Researcher: This site on a SnoaL-like domain-containing protein mixes acidic side chains with aromatic rings, prolines and aliphatic groups. How does a nanobody cover the greasy parts while giving the carboxylates polar partners?

The target is: MTPNGFPDLPVRVRTYLDAHTRHDVPTAADCFAPAVVVVDDGRAHRGRDAVRAWLDRTSTEYTYTTTPLTAVPHDDRHWTVTQRLEGDFPGGTVDLAHAFTLDDDGRITELTITPCM

The starting nanobody is: EVQLVESGGRLVRTGGSLRLSCAASGFTSSLKQMGWFRQAPGKEREVVAAILLRFPVMWHADSVKGRFTISRDNAKNTVYLQMNSLKPEDTAVYYCAALRKPSKDLNRMEYWGQGTQVTVSS

Predicted complex (target, then binder):
């Protein structure tokens, strides 16, 4: 399950989204720069160890599937991908905006996840 | 064991605002989902809002969308219901509820608080 409809996505963003959909935590974690910050609902997870722990929790505590809806480049290093999540949770469906920031090497240095309201 | 204590219910005028709080204690690390319910006299209890505690997912009933907002402060083991543009039909006892395993069946809750009365006057 990949975001095939978005051919211009940066390689590590595509790799991350694909690995995350498969619950392949090691592959997803490798897409991040060492000093990455993930902000989930205002809560920061700093560095690859903390982000790896965050990925492990979300892939084991919650059951859902994802479908990418849009991918918007703001510039070469800033992308927003909106994903629809479906699963056994309140409302059964939620759309989440994933704002990615990349470094010169194409690694993810920041990921901010917010609900689409 | 898990205990839920609501607070903040009171008498307010139509158009007013109120924030309810629900403090969780006990084995709170097991909780994954919380919600707000309400029961008006002579009516069945109905779900108002629900939230996942560690994933940014919130749900609100159509009757309160745009007026009520559920939120959480995980450091305090507390969820809130911000209630704006209150109407007389919002008059009810409001209950906090919690669940260890997330579910889209919003009525399937394991732990319940005692309730807090909200009365909206003309």
């Amino acid at each position: 399950m990949t975001p095939n409809g978005f051919p211009d996505l940066p390689v590590r963003v595509r790799t991350y989204l694909d690995a995350h959909t498969r619950h392949d935590v090691p592959t997803a974690a490798d897409c991040f720069a060492p000093a990455v910050v993930v902000v989930d609902d205002g809560r920061a997870h700093r560095g690859r160890d903390a982000v790896r722990a965050w990925l492990d929790r979300t892939s084991t505590e919650y059951t859902y599937t994802t479908t990418p809806l849009t991918a918007v480049p703001h510039d070469d290093r800033h992308w927003t991908v909106t994903q629809r999540l479906e699963g056994d949770f309140p409302g059964g469906t939620v759309d989440l905006a994933h704002a990615f920031t990349l470094d010169d090497d194409g690694r993810i240095t920041e990921l901010t996840i917010t609900p689409c309201m | 064991e898990v205990q839920l204590v609501e607070s903040g219910g009171r008498l307010v005028r139509t158009g007013g605002s109120l924030r309810l709080s629900c403090a969780a204690s006990g084995f709170t690390s097991s909780l994954k989902q919380m919600g707000w319910f309400r029961q008006a006299p002579g009516k069945e209890r109905e779900v108002v809002a629900a939230i996942l505690l560690r994933f940014p997912v919130m749900w609100h009933a159509d009757s309160v969308k745009g007026r009520f907002t559920i939120s959480r402060d995980n450091a305090k083991n507390t969820v809130y219901l911000q209630m704006n543009s209150l109407k007389p039909e919002d008059t009810a006892v409001y209950y906090c509820a919690a669940l260890r395993k997330p579910s889209k069946d919003l009525n399937r809750m394991e732990y319940w608080g005692q309730g807090t009365q909200v009365t909206v006057s003309s």

Modeller: All structures and binding outcomes here are computed, not measured. Numbering runs sequentially along each chain, without an antibody scheme. At the start, all three binder CDRs meet the target loop around Phe89 and Pro90, while CDR2 also reaches target Asp40, Tyr62 and Leu96.

Researcher: What is expected of Val57Ile relative to the starting design?

Modeller: Binding is likely comparable. Either side chain at this CDR2 position rests against target Phe89 and Val94, so the extra carbon finds no new partner. The starting design remains the running best.

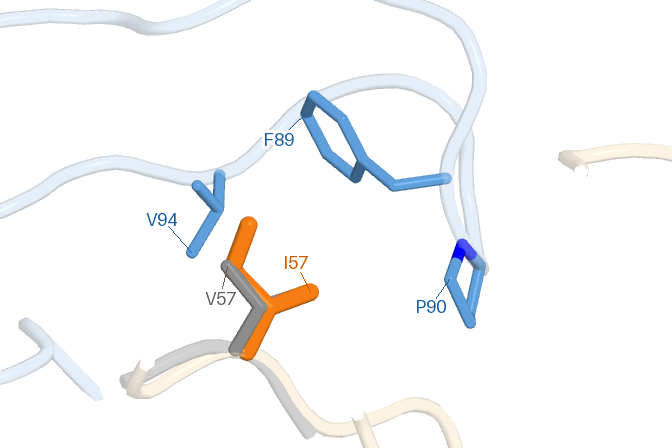
Val57Ile, with the old side chain gray, the new one orange, and target Phe89, Pro90 and Val94 blue. In every panel, a dashed line is a polar contact in that particular model; a bond that most other predictions lack is treated as absent in the text.

Researcher: Would Leu106Tyr give me a better binder?

Modeller: Yes, it is predicted to, and it becomes the running best. In CDR3, leucine lies against target Pro90, whereas tyrosine only grazes it, so the local contact does not explain the gain. Elsewhere, binder Lys32 and Arg54 gain salt bridges to target Glu61 and Asp40 respectively, while CDR2 loses some contacts with target Tyr62 and Tyr64.

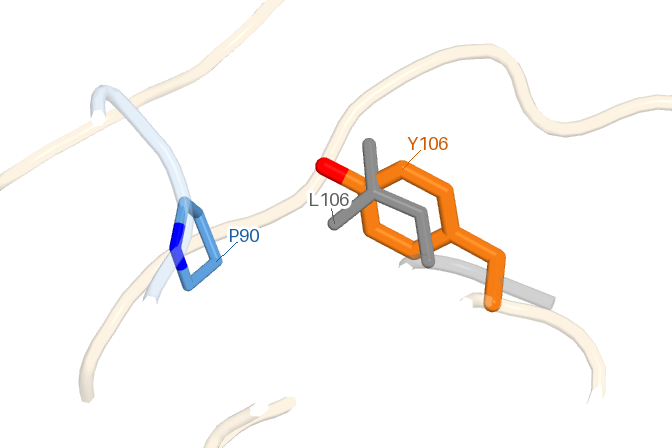
Leu106Tyr beside target Pro90, with the old binder laid onto the new pose.

Researcher: Does Ser103Asn+Lys104Tyr strengthen binding?

Modeller: No, predicted binding is far weaker, and the candidate is dropped. In the running best, binder Ser103 and the backbone of Lys104 hydrogen-bond to target Asp88, and the lysine also touches target Phe89. The candidate has no reliable bound arrangement. Extra bulk or the lost positive charge could be responsible, but the pair does not separate them.

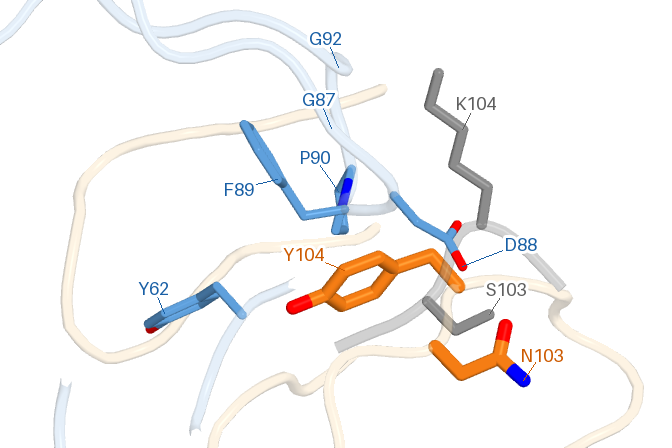
Ser103Asn+Lys104Tyr laid onto the earlier pose, near target Asp88, Phe89 and Pro90.

Researcher: How should Ser103Gln alone compare with the running best?

Modeller: Binding is likely much impaired, so serine stays. Its small hydroxyl-bearing side chain bonds to target Asp88, whereas the glutamine candidate cannot be placed with confidence. Glutamine can also donate hydrogen bonds, so I infer that its length is the difficulty.

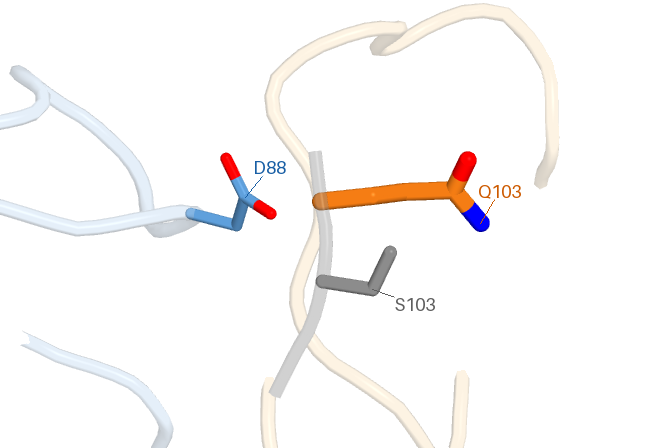
Ser103Gln beside target Asp88.

Researcher: Would ordering Arg54Asn get me a better binder than I have now?

Modeller: No, an equivalent one is predicted, and arginine stays. This CDR2 residue trades its salt bridge to target Asp40 and contact with target Tyr62 for a hydrogen bond to target Arg43. Binder Phe55 picks up target Tyr62 and Leu85, while binder Lys32 loses its salt bridge. The gains and losses may cancel.

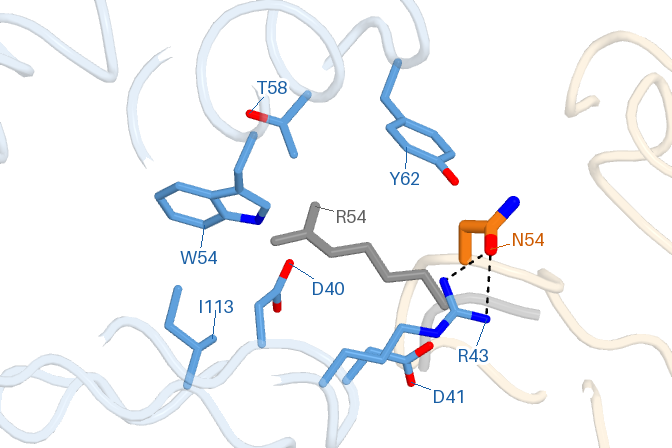
Arg54Asn near target Asp40, Arg43 and Tyr62.

Researcher: Does Pro102Asn tighten binding?

Modeller: No, modelled binding weakens, so proline is kept. This CDR3 proline sits against the rings of target Tyr62 and Phe89, while asparagine holds no lasting contact. Proline offers aromatic rings a nonpolar surface and also restrains its own loop; either property could matter.

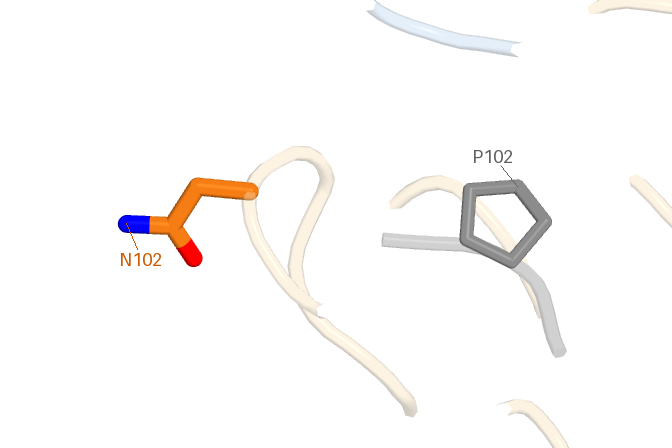
Pro102Asn, with the old binder laid onto the new pose and no target residue near enough to draw.

Researcher: What is the outlook for Arg54Asn+Asp105Ser?

Modeller: Binding is expected to match the running best, which stands. Binder Asn54 again bonds to target Arg43 in place of arginine's contacts. Binder position 105 only brushes target Asp88 as either aspartate or serine, so removing a negative charge near that carboxylate brings no evident benefit.

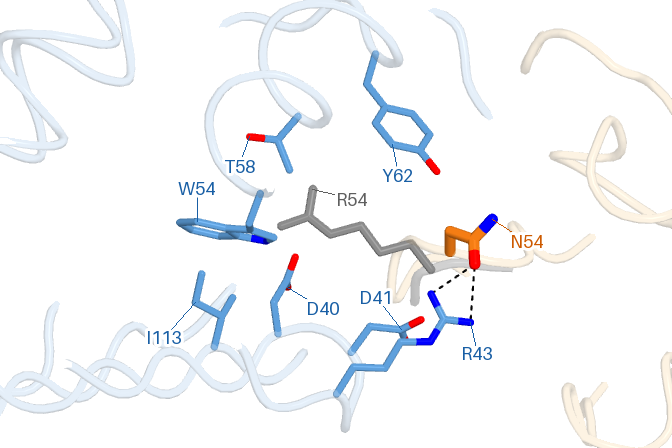
Arg54Asn from the paired candidate, near target Asp40, Arg43 and Tyr62.

Researcher: Would I get a better binder with Lys32Tyr?

Modeller: No, a far worse one is predicted, and lysine stays. In CDR1 it lies against target Glu61 and forms a salt bridge with it; with tyrosine, no dependable complex emerges. A flexible cation plausibly suits that acidic neighbour better than a bulky neutral ring. The bridge alone may not explain this, since the Arg54Asn candidates lose it without evident cost.

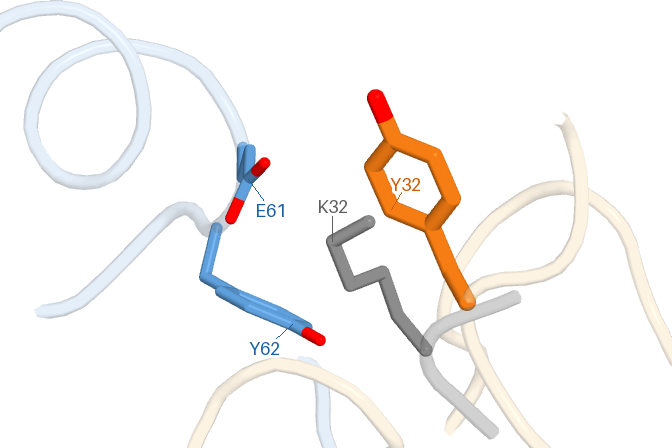
Lys32Tyr beside target Glu61 and Tyr62.

Researcher: Does Phe55Tyr strengthen binding?

Modeller: Yes, computed binding is stronger, and this becomes the running best. The CDR2 ring keeps its contacts with target Leu96 and Pro115 and adds a backbone hydrogen bond with target Asp41, although binder Leu52 loses touch with target Pro90. Tyrosine seems suited to this border between nonpolar and polar surface, offering both a ring and a hydroxyl.

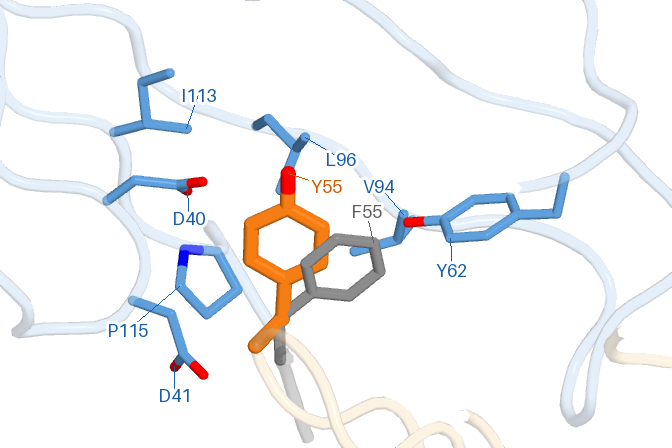
Phe55Tyr among target Asp40, Asp41, Leu96 and Pro115.

Researcher: What is expected of Tyr106Val against that design?

Modeller: Likely comparable binding, so tyrosine is retained. Valine settles against target Pro90, which tyrosine only skims, while binder Lys104 loses contact with target Phe89. Position 106 apparently does not require an aromatic ring.

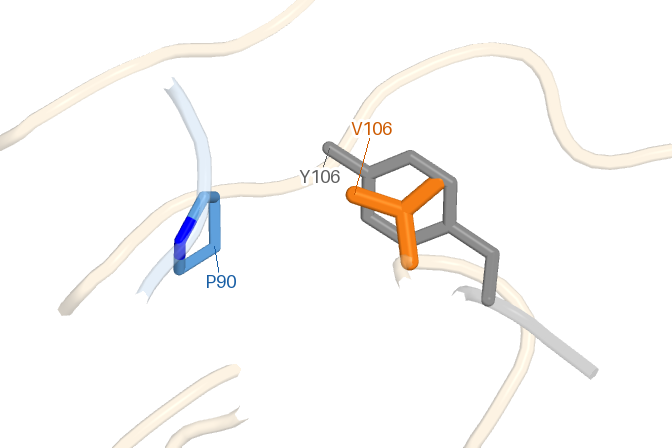
Tyr106Val beside target Pro90.

Researcher: Would ordering Leu52Glu+Ser103Arg improve on my binder?

Modeller: No, it is predicted to bind far worse and is set aside. Binder Leu52 normally nestles against target Tyr62 and Phe89, and binder Ser103 bonds to target Asp88, but this candidate has no trustworthy placement. Burying a carboxylate against rings is generally costly, and arginine may be too long despite its complementary charge. Neither mutation can be singled out.

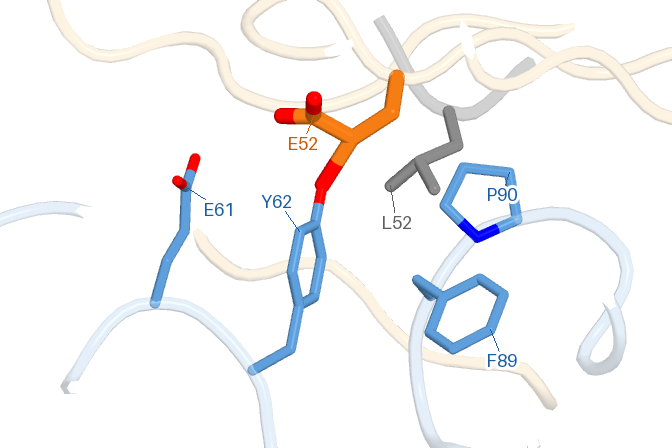
Leu52Glu from the paired candidate, near target Tyr62, Phe89 and Pro90.

Researcher: With binder Tyr55 in place, does Pro102Asn strengthen binding?

Modeller: No, predicted binding is far weaker, and proline remains. Where proline touches target Tyr62 and Phe89, asparagine now leaves the whole binding arrangement uncertain. A loss in both backgrounds supports a role for proline's packing or stiffness.

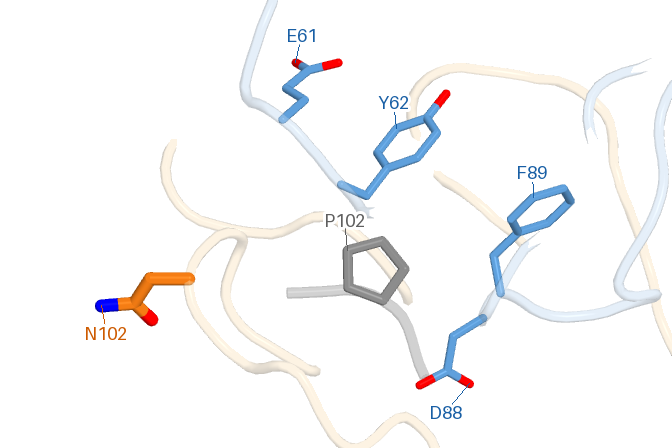
Pro102Asn laid onto the earlier pose, near target Tyr62 and Phe89.

Researcher: How is Ala50Asn+Trp59His expected to fare?

Modeller: Binding is likely impaired, so neither is kept. Both CDR2 positions still touch target Pro90, but histidine lacks tryptophan's contact with target Gly91. The smaller ring, or more polar surroundings for that proline, could account for the loss; the two mutations are not tested apart.

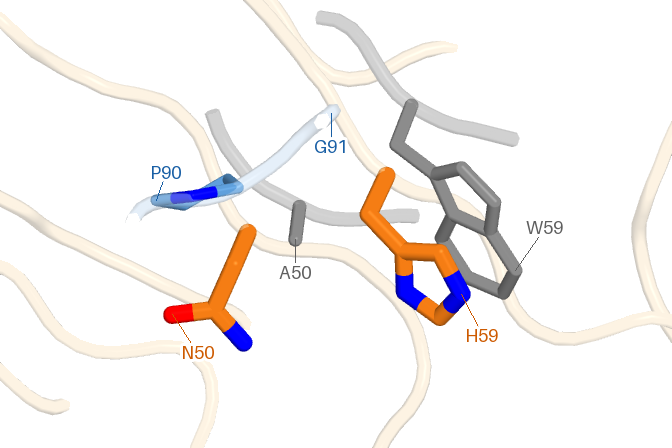
Ala50Asn+Trp59His beside target Pro90 and Gly91.

Researcher: Would Pro56Gly+Ser103Thr give me a better binder?

Modeller: Yes, by prediction, and both enter the running best. Binder position 56 has no persistent target contact before or after, and threonine preserves serine's hydrogen bond to target Asp88. Binder Tyr55 gains packing against target Asp40 and Ile113, and binder Tyr106 against target Pro90, while binder Lys104 leaves target Phe89. Glycine might let the neighbouring tyrosine settle, or threonine might steady CDR3, but the credit belongs to the pair.

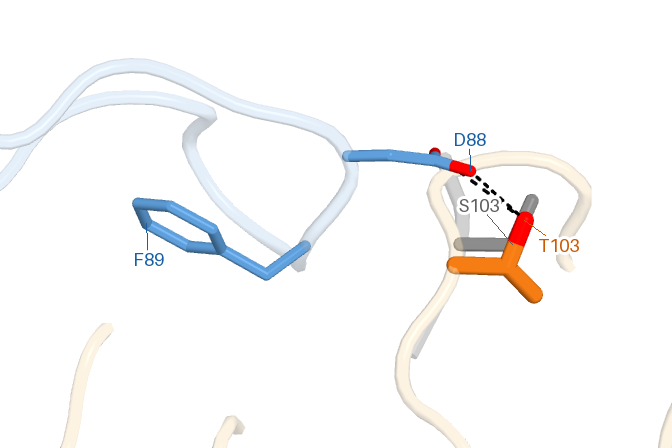
Ser103Thr from the paired candidate, beside target Asp88 and Phe89.

Researcher: Does Leu31Ile make binding stronger?

Modeller: No, modelled binding stays about the same, and leucine is kept. Neither side chain at this CDR1 position engages the target steadily. Binder Lys104 regains contact with target Phe89, to no apparent advantage.

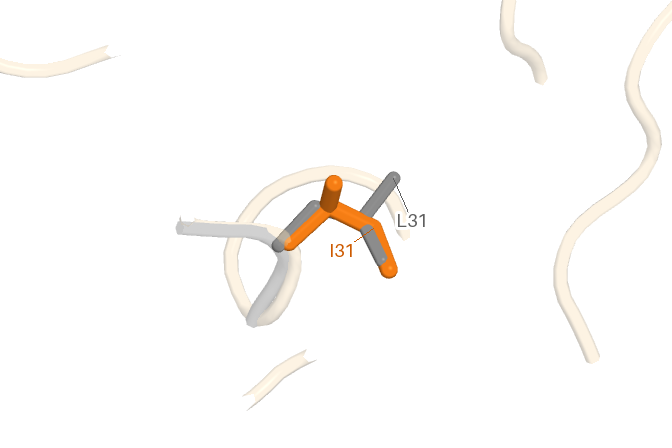
Leu31Ile, with no target residue near enough to draw.

Researcher: What is the expected outcome of Tyr55Arg?

Modeller: Binding is likely much impaired, so tyrosine stays. It hydrogen-bonds with target Asp40 and Asp41 while lying against target Leu96, Ile113 and Pro115. Arginine yields no convincing complex. Its charge might suit the aspartates, but it presumably cannot replace the ring's fit on the nonpolar surface.

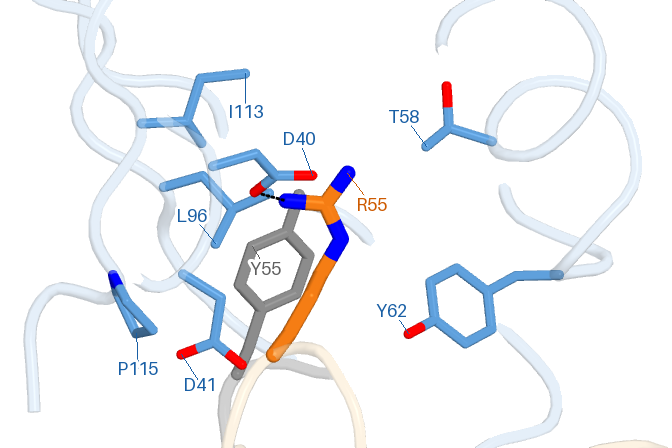
Tyr55Arg among target Asp40, Asp41, Leu96, Ile113 and Pro115.

Researcher: Which design is best overall?

Modeller: The one carrying Phe55Tyr+Pro56Gly+Ser103Thr+Leu106Tyr. It is predicted to bind far better than the start, with a confidently modelled interface.

Its sequence is: EVQLVESGGRLVRTGGSLRLSCAASGFTSSLKQMGWFRQAPGKEREVVAAILLRYGVMWHADSVKGRFTISRDNAKNTVYLQMNSLKPEDTAVYYCAALRKPTKDYNRMEYWGQGTQVTVSS

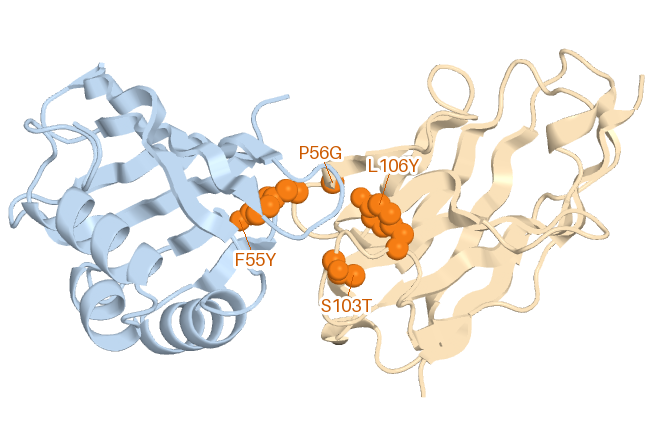
The whole final complex, with the target pale blue, the binder pale orange and side chains that differ from the start as orange spheres.

Researcher: So what does this target want from a binder?

Modeller: The predictions favor nonpolar packing with well-fitted polar partners for the acids. At binder position 55 they favor tyrosine, spanning the target's Leu96 patch and its Asp40 and Asp41. They also favor Pro102 against target Tyr62 and Phe89, a small hydroxyl side chain at 103 for target Asp88, and Lys32 beside target Glu61. Binder Ala50, Leu52 and Trp59 cover the target's Phe89 and Pro90, though the case for keeping them nonpolar rests on paired mutations, as does the benefit of Gly56 with Thr103.

The binder has more latitude at 31, 54, 57 and 105, where the mutations tried change little. At 106, tyrosine is favored over leucine, and valine does about as well as tyrosine. The predictions argue against longer side chains at 103, asparagine at 102, tyrosine at 32, and arginine at 55, however attractive a positive charge looks beside the target's aspartates.